Researcher: The target is a bacterial NAD(P)-binding domain-containing protein: MKIAVVAANGKAGKLITNEAVKRDYDVTAIVRHKNQTEASQVLQKDLYDLTAQDLKNFDIVVDAFGVWDPADMGLHESSLMHLADCLSATNTQLFVVGGGW

The starting nanobody, numbered sequentially along its chain, is: QVQLVESGGGSVQAGGSLRLSCAASGVTDGIDSMGWFRQAPGKQREFVAAIRWSDGTPYYADSVKGRFTITRDNAKNTMYLQMDSLKPEDTAVYYCNALIRIAPELYQLYWGQGTQVTVSS

In silico complex, binder last:
């Protein structure tokens, strides 16, 4: 099972990534800058530069960018749309981290 | 198993109307939101409309405001998109999606199979 965590250097991203490493999952941290997680596999790319080719071999993608809220489409609409488009022709599952409102 | 099934697509003349439906089955923990996206040939998938499930508050892309209306039937776990004053540029495959709660602070995005809408000039 191959897992990618998008925005892995964020608070939620680090928690998810480091727990997945602790459990011996095959996890890749996707980060904009230097990896701050315990993952040994890293893809350094901005979320909006990710392509279907970058993501095609993952079983699970976790979007740890932030809280999903349809009312605030400017914060999440383009990131959700971009990831969903990259994964639209695949069997990859997309999970989204959300806090309460 | 969560499944989303779209219906209501078809062909109409410009200025016509269509009503799309998206029914969610297999939902156990709750729906956070549902939405409509569309993809024309050779273009990126784009946002059309979304609805917050808790209170039915709608949201629209600027390109469809005043022409499209999103609603929901909470009892049937079904979302609708009424599309009026259709234009040829509305031609696309329309996909519904749903953000379904699977754990505290964790949601999974599900997509329907898509339904074709074709608007002739």
């Amino acid at each position: 099972m191959k897992i990618a965590v998008v925005a892995a250097n964020g608070k939620a991203g680090k928690l998810i990534t480091n727990e997945a490493v602790k459990r011996d999952y095959d996890v890749t941290a996707i980060v904009r800058h230097k990896n701050q997680t315990e993952a040994s596999q890293v893809l350094q790319k901005d979320l909006y530069d990710l392509t279907a080719q970058d993501l095609k071999n993952f079983d699970i993608v976790v979007d740890a960018f932030g809280v999903w809220d349809p009312a605030d489409m400017g914060l999440h609409e383009s990131s959700l749309m971009h990831l969903a488009d990259c994964l639209s022709a695949t069997n990859t599952q997309l999970f989204v981290v959300g806090g309460g409102w | 198993q969560v499944q989303l099934v779209e219906s209501g697509g078809g062909s109409v003349q410009a200025g016509g109307s269509l009503r799309l439906s998206c029914a969610a089955s297999g939902v156990t923990d709750g729906i956070d939101s549902m939405g409509w996206f569309r993809q024309a040939p050779g273009k990126q998938r784009e946002f059309v409309a979304a609805i917050r499930w808790s209170d039915g508050t709608p949201y629209y892309a600027d390109s469809v405001k005043g022409r499209f209306t999103i609603t929901r039937d909470n009892a049937k776990n079904t979302m609708y998109l009424q599309m009026d004053s259709l234009k040829p540029e509305d031609t696309a495959v329309y996909y519904c999606n749903a953000l379904i709660r699977i754990a505290p602070e964790l949601y999974q995005l599900y997509w329907g199979q898509g339904t074709q809408v074709t608007v002739s000039s």

Modeller: All structures and outcomes here are predictions, with no measurements behind them.

Researcher: The first round is S33I+L99F. Binder Ser33 in CDR1 has no stable contact, and Leu99 in CDR3 touches target Val96. Does binding tighten or loosen?

Modeller: It is predicted to tighten, making this the working design. Ile33 meets target Glu77 and Met81, while Phe99 spans target Leu80, Met81, Leu94 and Val96. Together they probably bury more hydrophobic surface. Binder Asp32 also gains a hydrogen bond to target His76, and binder Arg52 a salt bridge to target Glu77.

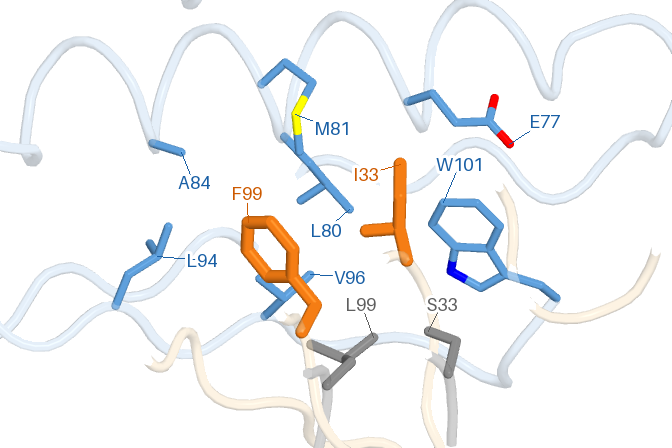
S33I+L99F near target Glu77, Met81 and Val96, with old side chains gray, new ones orange and target residues blue. Throughout, dashed lines are the polar contacts of just the one model drawn; the description keeps to bonds found in a majority of the models.

Researcher: Y59K replaces a CDR2 tyrosine lying against target Glu77. Which binds more tightly, variant or working design?

Modeller: The variant, as modelled, so Y59K is kept. Lys59 has no persistent contact to explain this, though its charge may suit the acidic Glu77.

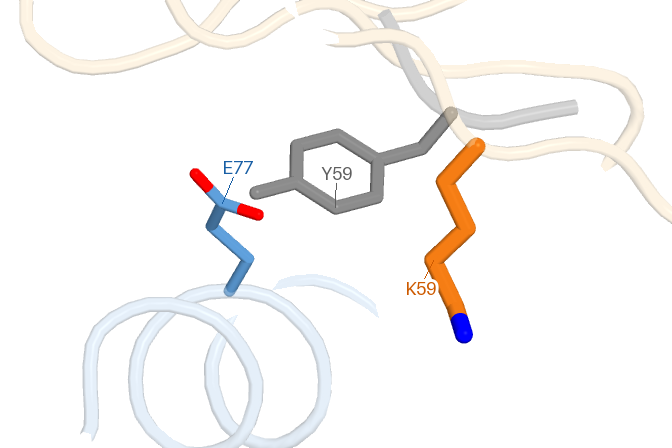
Y59K beside target Glu77.

Researcher: In CDR1, Asp32 hydrogen-bonds to target His76; in CDR3, Gln108 touches target Phe95. Does D32Q+Q108L raise, lower or preserve binding?

Modeller: It lowers predicted binding sharply. Leu108 still touches Phe95, but Gln32 only grazes target Pro70, and the binder shifts, pulling its Ile33 off target Glu77 and Met81. Neither edit can be blamed alone.

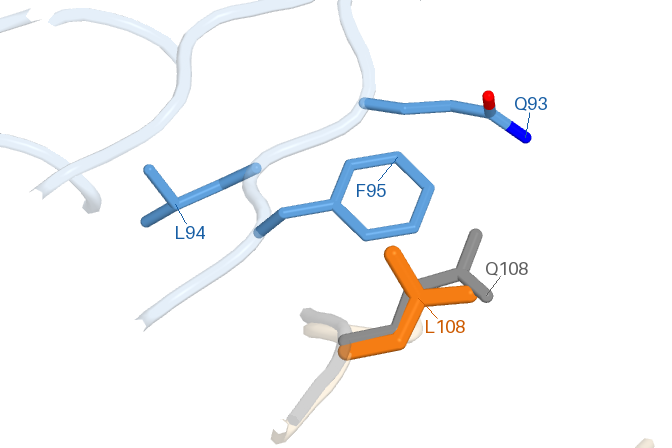
Q108L beside target Gln93, Leu94 and Phe95.

Researcher: I33S removes the isoleucine covering target Glu77 and Met81. Tighter or looser?

Modeller: Much looser, by prediction. Ser33 touches target Trp101 instead, and the bonds to target His76 and Glu77 disappear. Isoleucine's nonpolar bulk probably seats the loop on this helix.

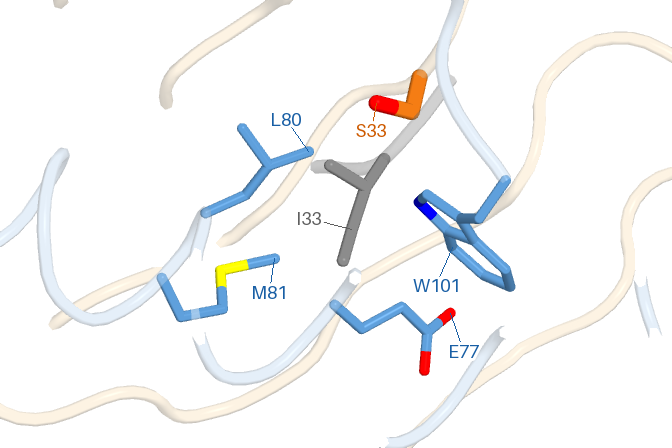
I33S with target Glu77, Met81 and Trp101.

Researcher: I33F+Y107I changes that isoleucine and CDR3's Tyr107, which touches target Trp68 and pairs backbones with target Val96. Does the variant or the working design bind better?

Modeller: The working design is predicted to. Ile107 keeps the backbone bond but loses Trp68. Phe33 reaches target His76, Glu77, Leu80 and Trp101, leaving Met81, and the hydrogen bond to His76 goes. Broader contact apparently need not mean better fit.

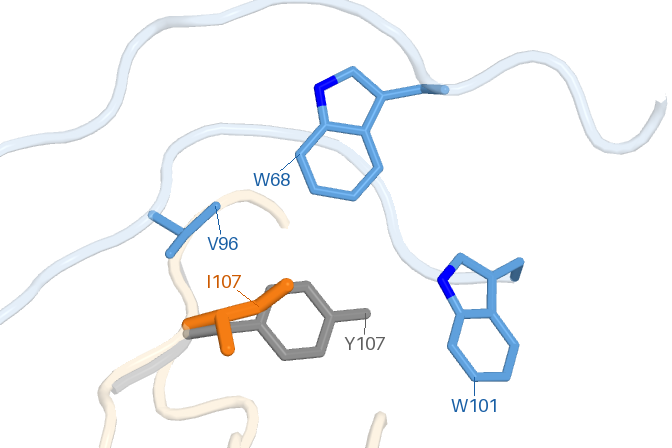
Y107I with target Trp68, Val96 and Trp101.

Researcher: I33S+F99L reverts both Ile33, on the target helix, and Phe99, bridging that helix and the target strand. Is binding raised, lowered or preserved?

Modeller: Greatly lowered, in the prediction. Ser33 has no lasting contact, and Leu99 touches target Trp68, Leu80 and Val96. Neither covers target Met81, which may account for the loss.

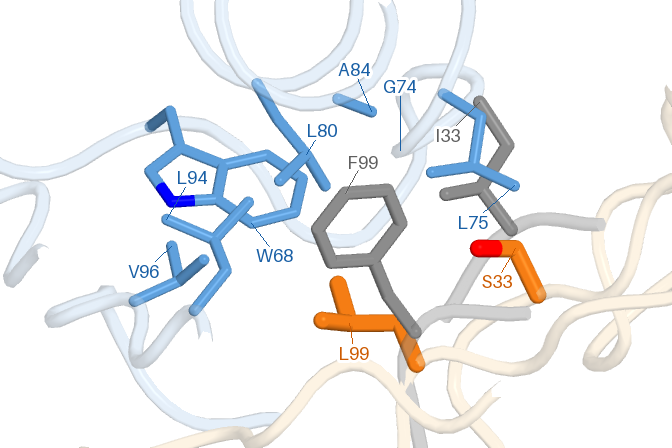
I33S+F99L with target Trp68, Leu80 and Val96.

Researcher: In CDR3, Ile102 rests on target Phe95 and Pro104 brushes target Gly98. Does I102Y+P104T tighten or loosen binding?

Modeller: It loosens modelled binding considerably. Tyr102 keeps Phe95, Thr104 finds no regular partner, and the binder repositions, carrying its Ile33 to target Pro70 and Met73. Added bulk or lost proline rigidity could be reshaping the loop.

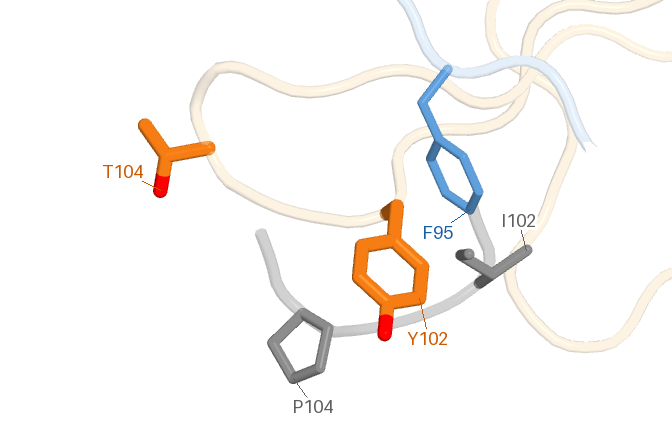
I102Y+P104T near target Phe95, with the old binder overlaid on the new pose.

Researcher: D32H+I33S replaces the CDR1 pair contacting target His76, Glu77 and Met81. Which holds tighter, this or the working design?

Modeller: The working design, by a wide computed margin. Neither new residue keeps a stable contact, suggesting CDR1 loses its hold on the helix.

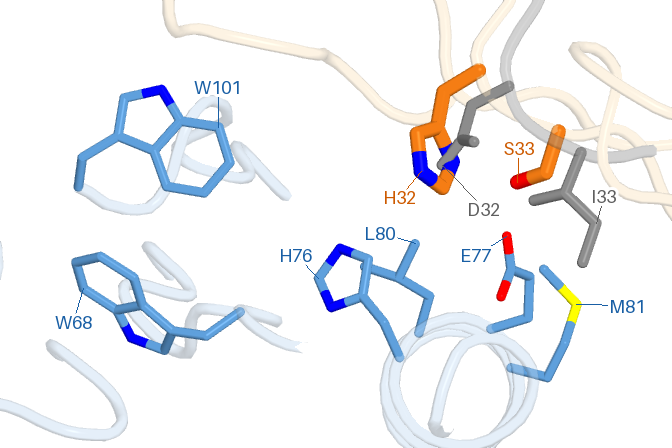
D32H+I33S with target His76, Glu77 and Met81.

Researcher: I33V+P104I shortens the side chain on target Glu77 and Met81 and replaces the proline skimming target Gly98. Does binding rise, fall or hold?

Modeller: Predicted binding falls steeply. The pose changes, placing Val33 against target Trp68, Pro70, Met73 and Leu75, while Ile104 has no consistent contact. Either edit might cause the displacement.

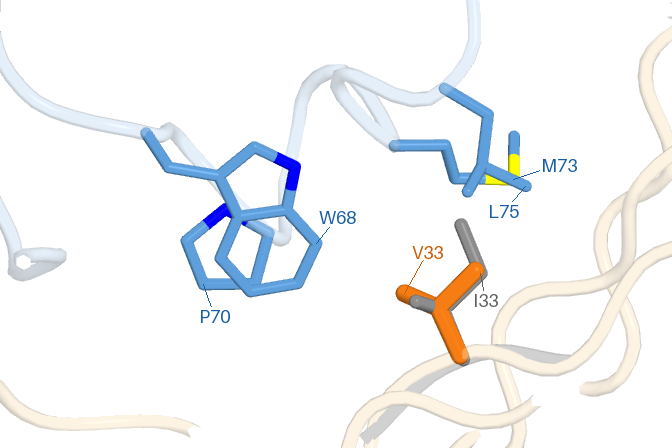
I33V near target Trp68, Pro70, Met73 and Leu75, with the old binder overlaid on the new pose.

Researcher: In CDR3, Tyr107 and Leu109 pair backbones with target Val96 and Leu94, and also touch target Trp68 and Ala84, respectively. Is Y107D+L109I tighter or looser?

Modeller: Far looser, as computed, with no reliable pose to read contacts from. Aspartate may disfavor strand pairing on this nonpolar surface, or isoleucine's branching may fit poorly.

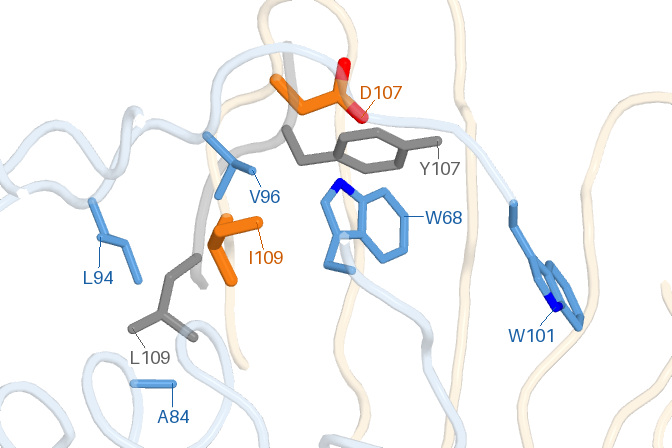
Y107D+L109I with target Trp68, Ala84, Leu94 and Val96.

Researcher: F99L alone removes the ring touching target Leu80, Met81, Leu94 and Val96. Which binds more tightly, variant or working design?

Modeller: Neither; their predictions look equivalent, and Phe99 stays. Leu99 retains Leu80 and Val96, apparently enough. This points to binder Ile33 as the main source of the first round's gain.

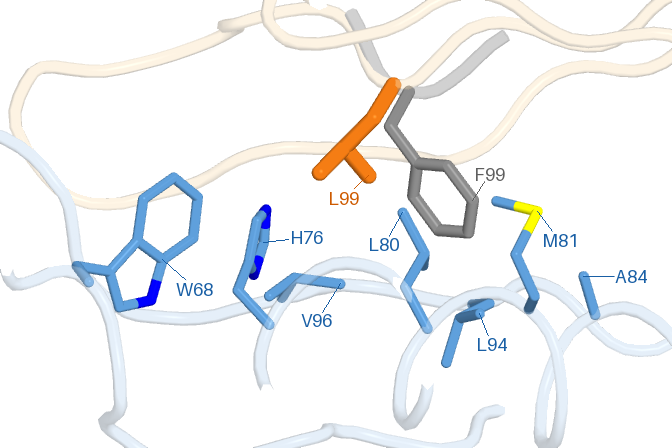
F99L with target Leu80, Met81, Leu94 and Val96.

Researcher: CDR3's Leu106 lies on target Phe95, and its Tyr107 contacts target Trp68 and Val96. Does L106M+Y107M raise, lower or preserve binding?

Modeller: It preserves predicted binding and is not adopted. Met106 keeps Phe95, while Met107 keeps the backbone bond and leans on Val96. Flexible nonpolar chains seem adequate here.

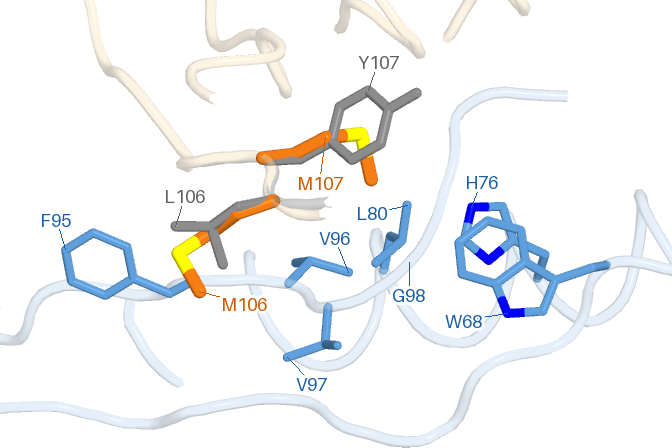
L106M+Y107M with target Trp68, Phe95 and Val96.

Researcher: In CDR2, Arg52 touches target Met73 and salt-bridges target Glu77, while Ser54 has no steady partner. Does R52W+S54W tighten or loosen binding?

Modeller: It is expected to loosen it greatly. Trp52 keeps only Met73, and Trp54 adds no stable contact. Binder Lys59 takes over the Glu77 salt bridge, but that seemingly cannot offset losing arginine, adding two bulky rings, or both.

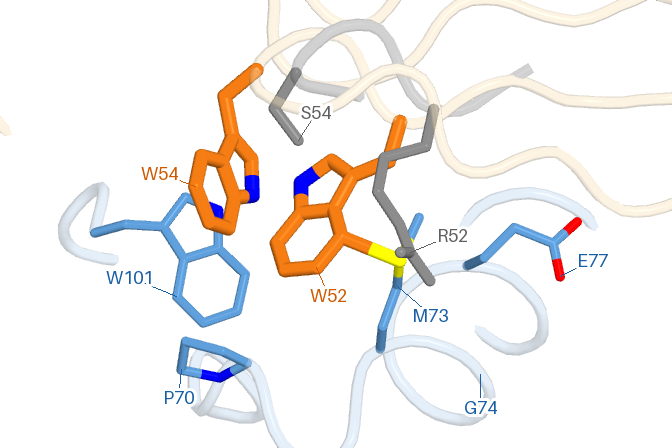
R52W+S54W near target Met73 and Glu77.

Researcher: D32H alone replaces the aspartate bonded to target His76. Is the variant or the working design tighter?

Modeller: They are modelled as about equal, so Asp32 remains. His32 keeps that hydrogen bond and touches target Trp101. Negative charge looks unnecessary, and the D32H+I33S loss probably comes from the serine.

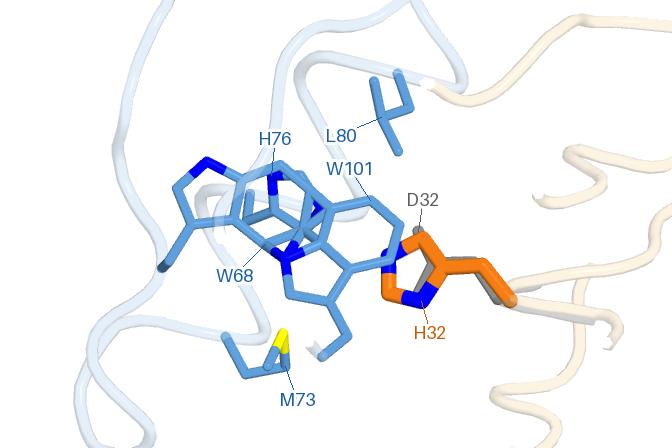
D32H near target His76 and Trp101.

Researcher: A50H+Y107L changes CDR2's Ala50, against target Met81, and the tyrosine contacting target Trp68 and Val96. Is binding raised, lowered or preserved?

Modeller: Raised, by prediction, and both edits join the working design. His50 reaches target Glu77 as well as Met81, while Leu107 nestles against Val96 and keeps its backbone bond. Binder Leu106 gains target Val97, though binder Phe47 leaves Met81. Closer packing at either edited position could be responsible.

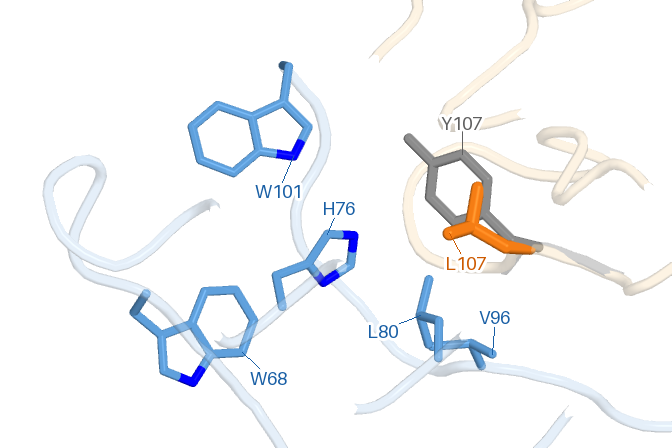
Y107L near target Trp68 and Val96.

Researcher: Binder Ile33 covers target Glu77 and Met81, and binder Phe99 now touches target Leu80, Met81, Ala84, Leu94 and Val96. With I33Q+F99D, is binding tighter or looser?

Modeller: Much looser, as predicted. Both new residues touch only Leu80. Burying polar groups, especially a charge, in this hydrophobic patch is probably costly.

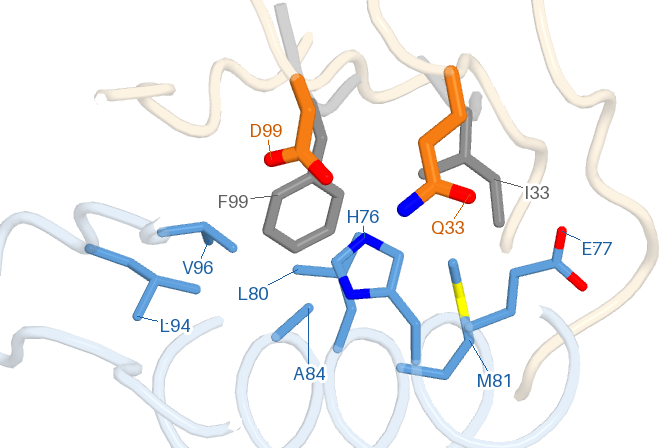
I33Q+F99D with target Glu77, Leu80, Met81 and Val96.

Researcher: I33W+F99V replaces the same helix and strand contacts with nonpolar residues. Which binds more tightly, variant or working design?

Modeller: The working design, by far, in the predictions. Trp33 touches target Leu80 and Met81, and Val99 only Leu80. Valine seems too short to reach the strand, and tryptophan apparently does not compensate.

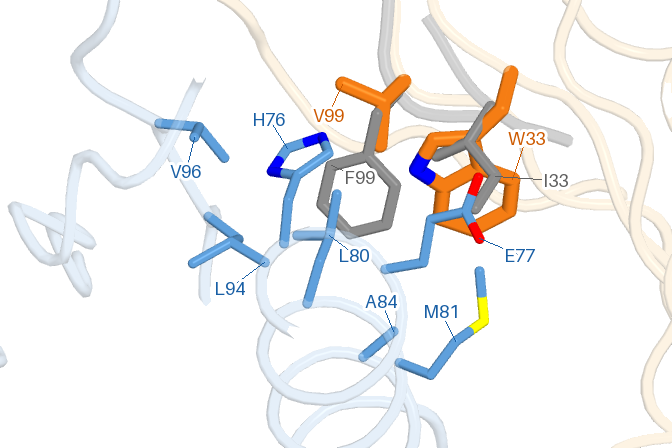
I33W+F99V with target Leu80, Met81, Leu94 and Val96.

Researcher: Which design is best overall?

Modeller: The one carrying S33I+A50H+Y59K+L99F+Y107L, with a confidently modelled interface and far better predicted binding than the start: QVQLVESGGGSVQAGGSLRLSCAASGVTDGIDIMGWFRQAPGKQREFVAHIRWSDGTPKYADSVKGRFTITRDNAKNTMYLQMDSLKPEDTAVYYCNAFIRIAPELLQLYWGQGTQVTVSS

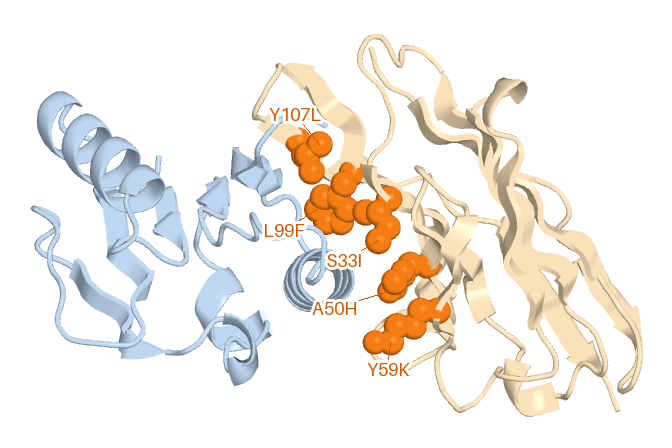
The final complex, with the target pale blue, the binder pale orange and side chains differing from the start as orange spheres.

Researcher: What does this target want from a binder?

Modeller: The predictions favor gripping a helix and its neighboring strand together. At the helix, they favor binder Ile33 over target Glu77 and Met81, Arg52 salt-bridging that glutamate, and Asp or His at binder position 32 bonding to target His76. Lysine is preferred to tyrosine at binder position 59, and His50 is favored together with Leu107.

Binder position 99 suits Phe or Leu, hydrophobes that bridge helix and strand. CDR3 positions 105, 107 and 109 pair backbones with target Gly98, Val96 and Leu94, with nonpolar side chains at 102, 106, 107 and 109 covering the strand. Framework Phe37, Arg45 and Trp111 cover the helix's far end.

The predictions argue against serine at binder position 33, and every other replacement there also fares worse, though always alongside another edit. With that same caveat, they disfavor Asp or Val at 99, Asp at 107, tryptophans at 52 and 54, and replacing Pro104.